Reading a nanobody's designed surface against a DUF3168 domain protein

Target, a DUF3168 domain-containing protein from Aeromicrobium: MTSLVAAVDFMIADLKELEYDGQPLRVTPRLEDVQPPCVWVALESIDHLSAVGEMTLRLFLIAPAMDEYRALKVLGPLLDQVLTVVSPTEATTVVGISPTNQLRDLAALRVTTTVVT
Starting binder, a nanobody: QVQLQESGGGLVQPGGSLRLSCAASGFTFSDAVMRWYRQAPGEEREFVAFISIDGSSTNYADSVKGRFTISRDNGKNTLYLQMNSLKPEDTAVYFCVARDKNYVDSWGQGTQVTVSS

Computed backbone of the complex, before any changes:
């Protein structure tokens, strides 16, 4: 079974190869380190009872503080980049994220993928 | 079982060109990011190039930018490295590395590239 941190770290390494708006994509496993536009990689769940371990990762693509329509203009291209390294296992959803280092809720996209360990 | 088989290495004069291939099997190639690494005698492995799952994003080590081109053919399950303007310092064993949706790094056995007059 791959360690919980290893799965997150491998995902971060692949995402960090990408660019957004001509700059290296900002990626973090820690919600308190969010600096939009960026991707927050979270471990959502693991299946402890399977002979083949399965972990669900959620990638939150986060826009800076702005109205929802303007956020889509940031989030669309960000999603396009992320989908070149991630194969989603669920529909991508629009969500709000309240990072502890930010003054307000931020618009985000939640991309879900499952890794087999 | 993941299998990666590099080929196309050999002896070439400085300024010459080589094209490396890596044939992949045992996993869904189109779901994997791919990388090339190289290792010269007595040195640590060095990152060379990265390519996203659909080939739309690439990244290179500074030492090879402008001379090497990574590409992939998902229909043939094959990764390529076009190496132009070869220099003696490019002499190394070149490895292809796959990370599929299971987040396990799989390494080929390597192919020797020797640049010498």
């Amino acid at each position: 079974m791959t360690s919980l941190v290893a799965a997150v770290d491998f995902m971060i390494a692949d995402l960090k190869e990408l660019e957004y708006d001509g700059q290296p994509l900002r990626v973090t496993p820690r919600l308190e380190d969010v600096q939009p536009p960026c991707v927050w990689v979270a471990l959502e769940s693991i299946d402890h009872l399977s002979a083949v371990g399965e972990m669900t990762l959620r990638l939150f693509l986060i826009a800076p503080a702005m109205d929802e329509y303007r956020a889509l203009k940031v989030l669309g291209p960000l999603l396009d980049q992320v989908l070149t390294v991630v194969s989603p296992t669920e529909a991508t959803t629009v969500v709000g994220i309240s990072p502890t280092n930010q003054l307000r809720d931020l618009a985000a996209l939640r991309v879900t993928t499952t890794v087999v360990t | 079982q993941v299998q990666l088989q590099e080929s196309g290495g050999g002896l070439v004069q400085p300024g010459g060109s080589l094209r490396l291939s890596c044939a992949a099997s045992g996993f869904t190639f189109s779901d994997a990011v791919m990388r090339w690494y190289r290792q010269a005698p007595g040195e640590e492995r060095e990152f060379v190039a990265f390519i996203s799952i659909d080939g739309s994003s690439t990244n290179y080590a500074d030492s090879v930018k402008g001379r090497f081109t990574i590409s992939r053919d998902n229909g043939k399950n094959t990764l390529y490295l076009q190496m132009n303007s070869l220099k003696p310092e490019d002499t190394a064993v070149y490895f292809c590395v796959a990370r599929d949706k299971n987040y396990v790094d799989s390494w080929g056995q390597g192919t020797q590239v020797t640049v010498s007059s």

Where on the target are we looking? At a patch built from several pieces of chain. Helices supply Ala7, Phe10, Met11, Ala13, Asp14, Glu17, Gln81, Leu83, Thr84 and Val85; strands supply Thr114, Val115 and Val116; loops add Leu18, Val86 and Ser87. Much of it is nonpolar, but Asp14 and Glu17 bring negative charge. Binder residues are numbered sequentially along the chain shown, not by an antibody scheme. Nothing here has been made or tested in a laboratory: structures and binding effects alike are computed predictions. The starting design is the first current lead, and the modelling gives it no trustworthy placement on the target, so none of its residues can be assigned a contact.

What happens with arginine in place of Ser57? This position sits in the binder's second CDR loop, and the mutation swaps a small polar side chain for a long, positively charged one. What Ser57 touches is unknown.
Prediction: the variant ranks worse, and the starting design remains the current lead. The new arginine has no reliable contacts either, so the model offers no explanation.

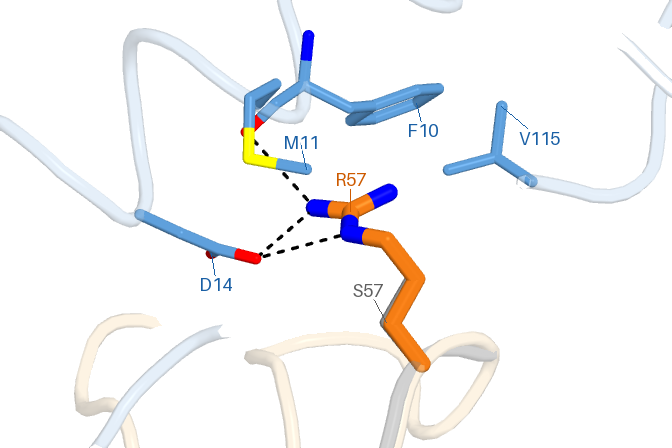
Arginine in place of Ser57, with the old side chain in gray, the new one in orange and target residues Phe10, Met11, Asp14 and Val115 in blue. Throughout, dashed lines are the polar contacts of just the one model drawn; a bond that most other predictions lack is treated as absent in the text.

Does valine in place of Arg35 help? Arg35 belongs to the first CDR loop. The mutation removes a positive charge and leaves a smaller, nonpolar side chain; the arginine's own contacts are not established.
Prediction: the modelled interface deteriorates, so Arg35 stays. Valine's surroundings are equally uncertain. One inference is that a patch containing Asp14 and Glu17 has more use for a positive charge than for valine.

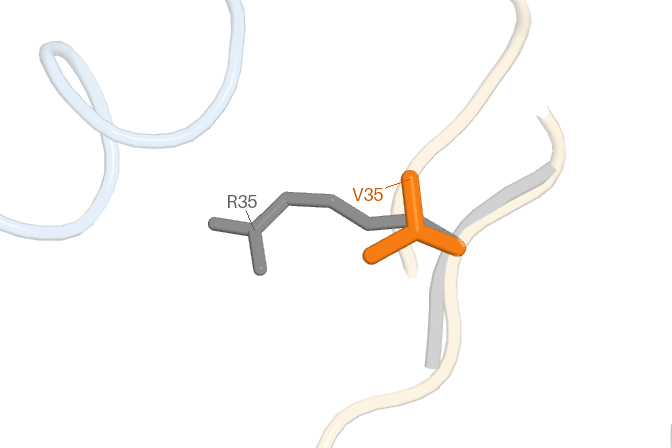
Valine in place of Arg35, with the old binder laid onto the new pose and no target residue close enough to be drawn.

Now two mutations together: asparagine in place of Ser52, in the second CDR loop, and lysine in place of Arg99, in the third. The first enlarges a polar side chain; the second keeps the positive charge but changes the group that carries it. Neither old residue has a dependable contact to lose.
Prediction: the pair is disfavored by the calculation and is not carried forward. No new contacts can be trusted, and nothing separates the two mutations, so neither can be blamed.

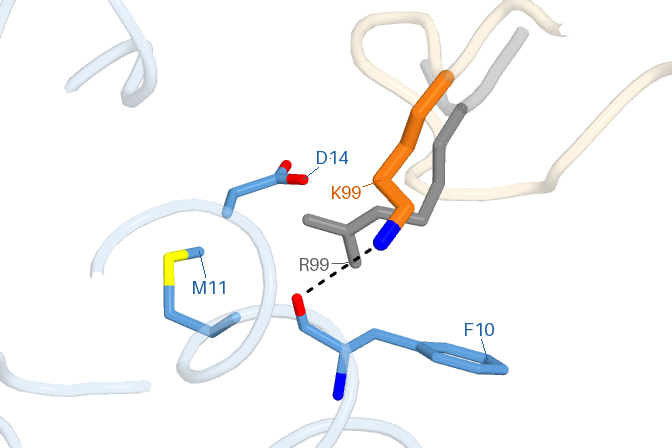
Lysine in place of Arg99, shown near target residues Phe10, Met11 and Asp14.

What about aspartate in place of Asn59? The side chains are similar in size, but this mutation in the second CDR loop introduces a negative charge. The partners of Asn59 are not known at this stage.
Prediction: the variant ranks lower, and the current lead keeps Asn59. No contact is resolved for the aspartate. A likely reason is repulsion, since the patch already carries negative charge.

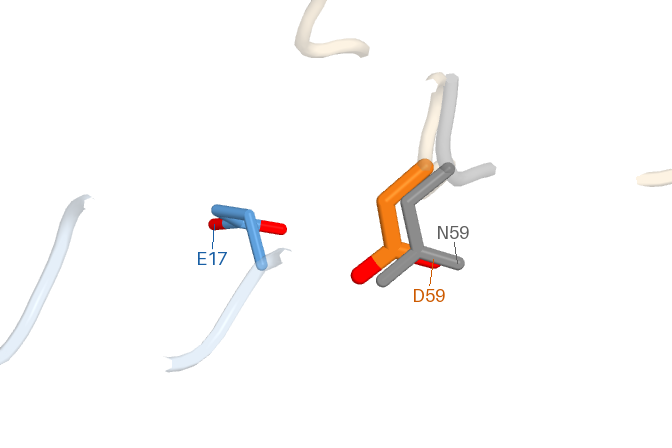
Aspartate in place of Asn59, shown near target residue Glu17.

Can proline in place of Ile53 and glutamate in place of Tyr103 work together? The first mutation puts a rigid residue in the second CDR loop; the second replaces an aromatic ring in the third CDR loop with a charged chain. The model says nothing firm about what either original residue touches.
Prediction: a loss, and both mutations are dropped. The placement stays unreliable, and this variant alone cannot say which change does the harm.

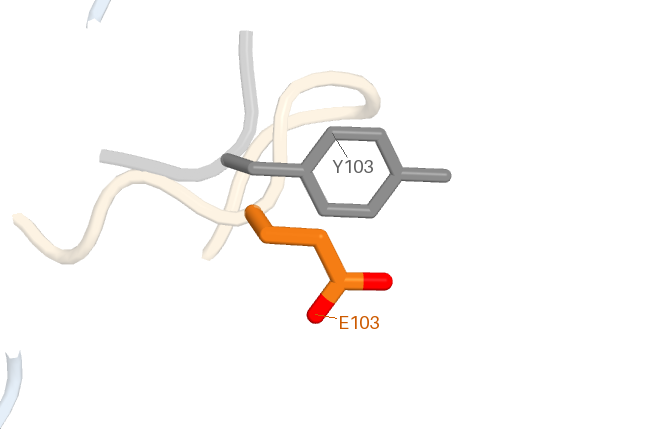
Glutamate in place of Tyr103, with the old binder laid onto the new pose and no target residue close enough to be drawn.

Is glycine in place of Ser56 tolerated? This removes a small polar side chain from the second CDR loop, one with no known partner on the target.
Prediction: the variant ranks worse than the current lead, which is unchanged. Glycine has no side chain with which to make contacts. It also makes a loop more flexible, which may matter here, though the model does not show that it does.

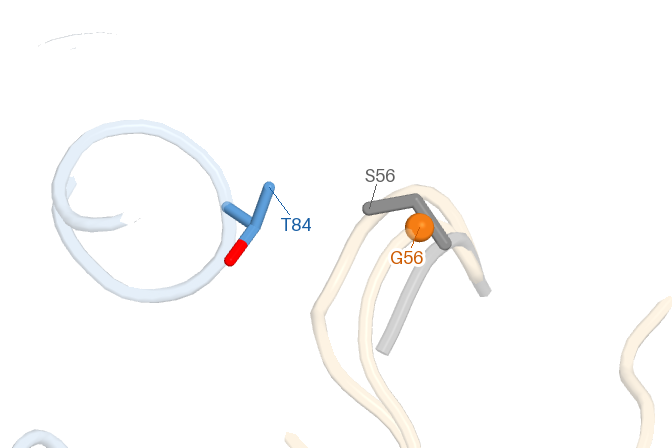
Glycine in place of Ser56, shown near target residue Thr84.

And proline in place of Ile53 by itself? Tyr103 is left alone this time, so the second-loop mutation can be judged separately. The contacts of Ile53 are still undetermined.
Prediction: the modelled interface deteriorates again, and Ile53 is retained. Proline is therefore unfavorable without any help from glutamate at 103. It stiffens the backbone and lacks the backbone hydrogen other residues can offer to a hydrogen bond, a plausible reason that the uncertain pose cannot confirm.

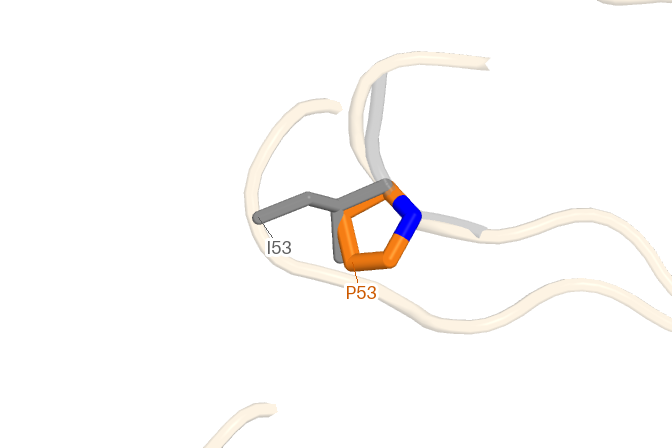
Proline in place of Ile53, with the old binder laid onto the new pose and no target residue close enough to be drawn.

Consider aspartate in place of Ser52 with asparagine in place of Tyr103. One mutation adds negative charge in the second CDR loop; the other exchanges an aromatic ring for a small polar group in the third. No old contacts are available for comparison.
Prediction: the calculation disfavors the pair, and the current lead stands. No new contacts are dependable. Added negative charge and a lost ring are both possible causes, but the variant does not tell them apart.

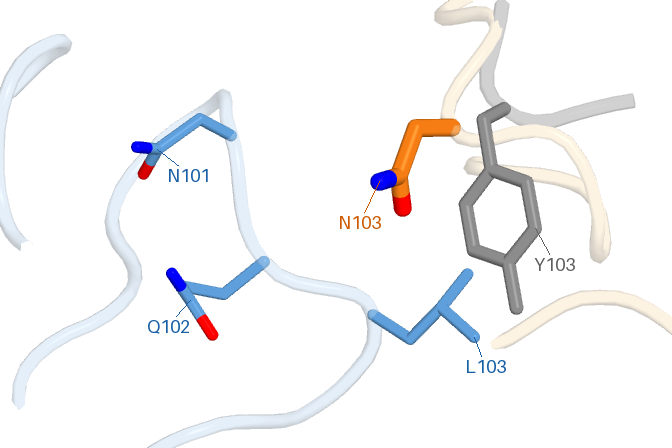
Asparagine in place of Tyr103, with the old binder laid onto the new pose near target residues Asn101, Gln102 and Leu103.

Next, methionine in place of Arg99 and threonine in place of Asn102, both in the third CDR loop. The first mutation gives up a positive charge for a flexible nonpolar chain; the second trades one polar side chain for another. Neither original residue has an assigned partner.
Prediction: the variant ranks lower, so Arg99 and Asn102 both remain. The new side chains cannot be placed with confidence. Lost charge at 99 may contribute, but the effect belongs to the pair.

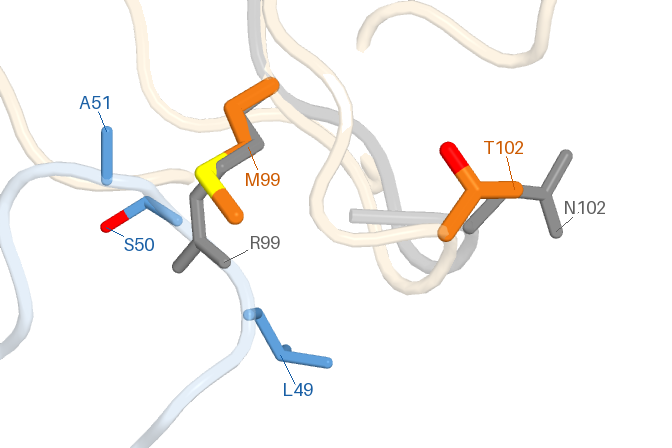
Methionine in place of Arg99 and threonine in place of Asn102, with the old binder laid onto the new pose near target residues Leu49, Ser50 and Ala51.

Could isoleucine in place of Phe50 and serine in place of Asp54 do better? Both positions lie in the second CDR loop. A ring becomes a branched nonpolar chain, and a negative charge disappears. What Phe50 and Asp54 touch remains open.
Prediction: a loss, with neither mutation adopted. No trustworthy contacts appear, and the two effects cannot be divided here.

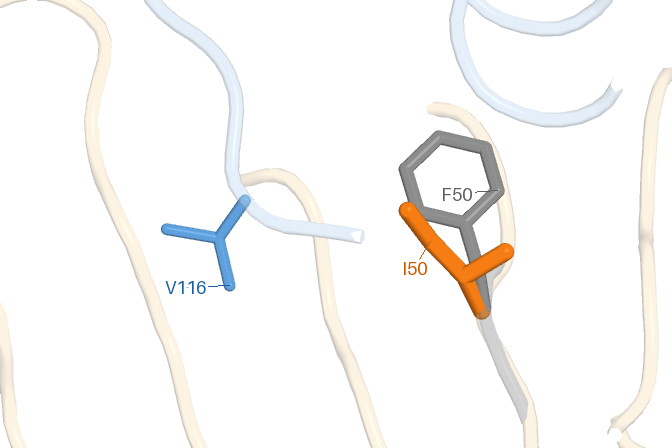
Isoleucine in place of Phe50, with the old binder laid onto the new pose near target residue Val116.

Return to position 57, now with isoleucine in place of Ser57. A small polar side chain becomes a larger nonpolar one, again without a known contact to compare.
Prediction: the variant ranks about level with the current lead, and Ser57 is kept. The isoleucine has no reliable contacts, so the model cannot say why this mutation is neutral.

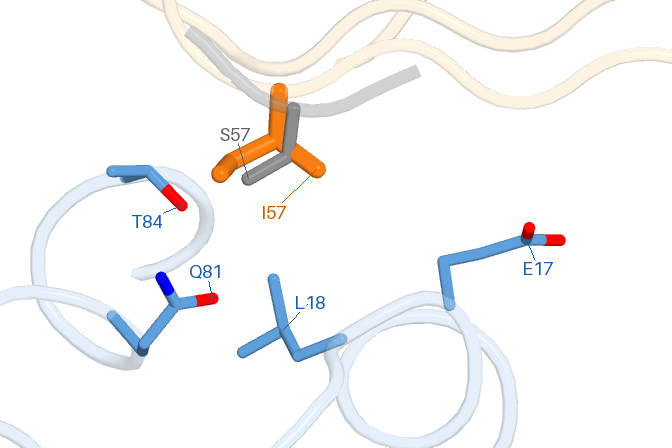
Isoleucine in place of Ser57, shown near target residues Glu17, Leu18, Gln81 and Thr84.

How much can one hydroxyl matter at position 50? Tyrosine in place of Phe50 keeps the ring and adds that polar group. The phenylalanine's neighbors on the target are not yet defined.
Prediction: the variant ranks worse, and Phe50 stays. With no firm contacts for tyrosine, the cause is open; the added polarity is one candidate.

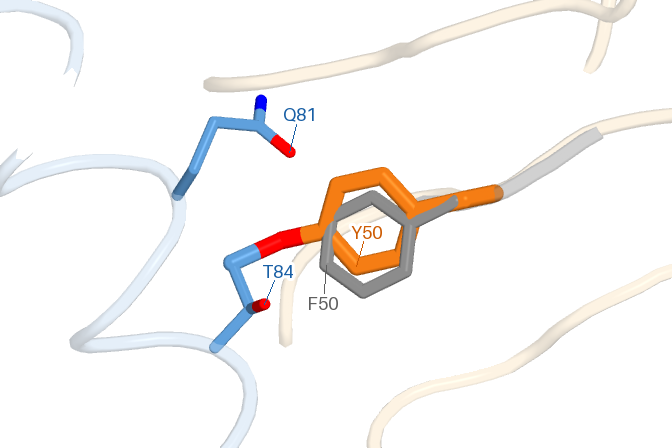
Tyrosine in place of Phe50, with the old binder laid onto the new pose near target residues Gln81 and Thr84.

What of threonine in place of Ser57 together with tyrosine in place of Asn59? The first mutation adds a methyl group and the second a large aromatic side chain, both in the second CDR loop. The old contacts are unknown at both positions.
Prediction: the modelled interface deteriorates, and neither mutation is carried forward. The new pose is not dependable. The bulk of tyrosine may be unwelcome, but the pair leaves that unproven.

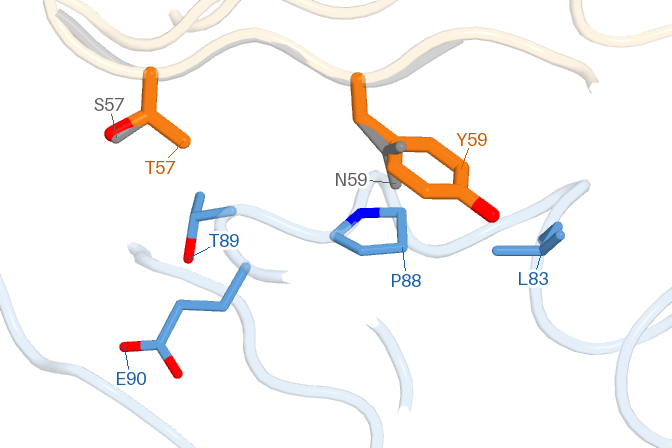
Threonine in place of Ser57 and tyrosine in place of Asn59, with the old binder laid onto the new pose near target residues Leu83, Pro88, Thr89 and Glu90.

Is isoleucine in place of Phe50 acceptable when Asp54 is left intact? This isolates one half of an earlier pair. The contacts of Phe50 are as uncertain as before.
Prediction: the calculation disfavors it, and the current lead holds. Isoleucine is thus unfavorable at 50 even without serine at 54. It is nonpolar but not aromatic, and losing the ring is a reasonable, unconfirmed explanation.

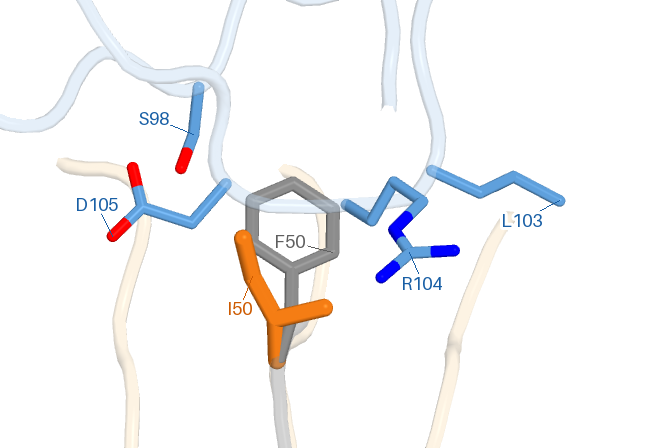
Isoleucine in place of Phe50, with the old binder laid onto the new pose near target residues Ser98, Leu103, Arg104 and Asp105.

What does phenylalanine in place of Tyr103 do? The mutation keeps the aromatic ring in the third CDR loop and removes its hydroxyl. Nothing can be said with confidence about what the tyrosine touches.
Prediction: a large gain. This variant ranks far better and becomes the current lead. Its pose is now trustworthy, with Phe103 lying against the target's Ala7, Phe10, Met11 and Val115. A nonpolar ring suits nonpolar neighbors, but tyrosine has a ring too, so the contacts do not explain why the gain is so large.

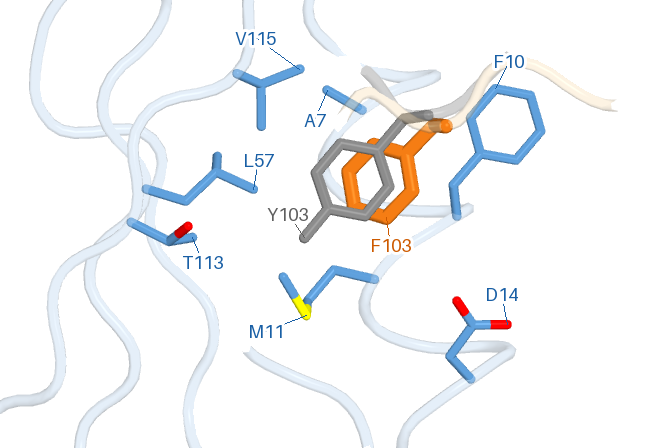
Phenylalanine in place of Tyr103, shown with target residues Ala7, Phe10, Met11, Asp14, Leu57, Thr113 and Val115.

With Phe103 in place, what about lysine in place of Ile53? In the current lead, Ile53 makes a backbone-to-backbone hydrogen bond with the target's Thr84, and its side chain rests against that same residue. The mutation exchanges a nonpolar chain for a long one ending in a positive charge.
Prediction: the modelled interface improves, and Lys53 joins Phe103 in the new current lead. The backbone hydrogen bond and the contact with Thr84 survive. The lysine also reaches Val85, and its side chain hydrogen-bonds to the backbone of Val86 and to Ser87. The likely reason is that a long polar chain finds partners that isoleucine cannot bond with.

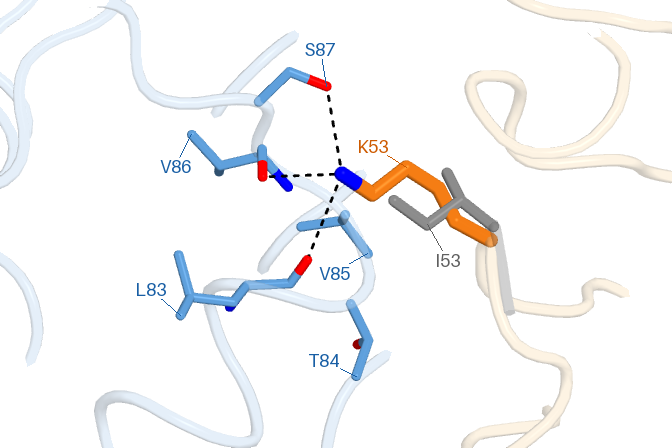
Lysine in place of Ile53, shown with target residues Leu83, Thr84, Val85, Val86 and Ser87.

Finally, take histidine in place of Ser57 together with tyrosine in place of Phe103. In the current lead, Ser57 hydrogen-bonds to the target's Gln81, while Phe103 touches Ala7, Phe10, Met11 and Val115. One mutation adds an aromatic ring at 57; the other restores the hydroxyl at 103.
Prediction: the pair ranks better and becomes the current lead, with Lys53 retained. His57 now lies against Leu18, Gln81 and Thr84, though the serine's hydrogen bond is no longer listed. Tyr103 keeps the same four neighbors as Phe103. Elsewhere, the Arg99 side chain gains a hydrogen bond to the backbone of Phe10, and Asp105 comes into contact with Phe10. The broader contact of His57 may help, but the gain belongs to the pair.

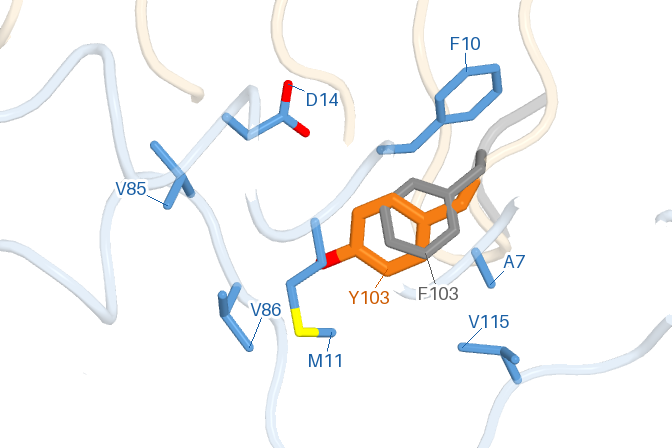
Tyrosine in place of Phe103, shown with target residues Ala7, Phe10, Met11, Asp14, Val85, Val86 and Val115.

The last variant is the best overall, and it is predicted to be far better than the start. It differs from the starting design only by Lys53 and His57, because position 103 has returned to tyrosine.
Final binder: QVQLQESGGGLVQPGGSLRLSCAASGFTFSDAVMRWYRQAPGEEREFVAFISKDGSHTNYADSVKGRFTISRDNGKNTLYLQMNSLKPEDTAVYFCVARDKNYVDSWGQGTQVTVSS

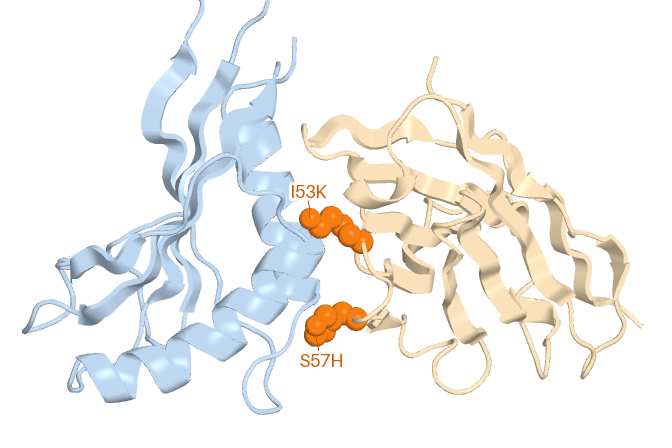
The whole final complex, with the target in pale blue, the binder in pale orange and the side chains that differ from the start as orange spheres.

What, then, does this target want from a binder? The predictions favor an aromatic side chain at 103, set among Ala7, Phe10, Met11 and Val115. Phenylalanine and tyrosine both fit there; glutamate and asparagine appear only in losing pairs. That tyrosine had no settled pose at the start, yet sits well in the final design, warns against treating its hydroxyl as simply good or bad.

Positive charge suits the acidic part of the patch. In the final model Arg35 forms salt bridges with Asp14 and Glu17, and Arg99 forms one with Asp14. Valine at 35 is disfavored; lysine and methionine at 99 fail only in company, so the case there is softer. Asn59 hydrogen-bonds to Glu17, where aspartate ranks worse, so added negative charge is best avoided at that position.

Along the second CDR loop, position 53 favors a long side chain able to hydrogen-bond, as lysine does, and disfavors proline. Position 50 favors phenylalanine, which rests against Glu17, over isoleucine or tyrosine. Position 57 is less clear: histidine does well alongside Tyr103, isoleucine is neutral, arginine loses, and threonine loses as part of a pair. Glycine at 56 is disfavored for reasons the contacts do not show.

Asn102 touches Val115 and Val116 and hydrogen-bonds to the latter's backbone, which favors keeping a polar side chain there, though its one replacement, threonine, was never tried alone. Ser52 and Asp54 both touch Thr84, and their replacements likewise appear only in pairs. Val33, against Val85, and Asp105, against Phe10, are never varied, so their worth remains an open question.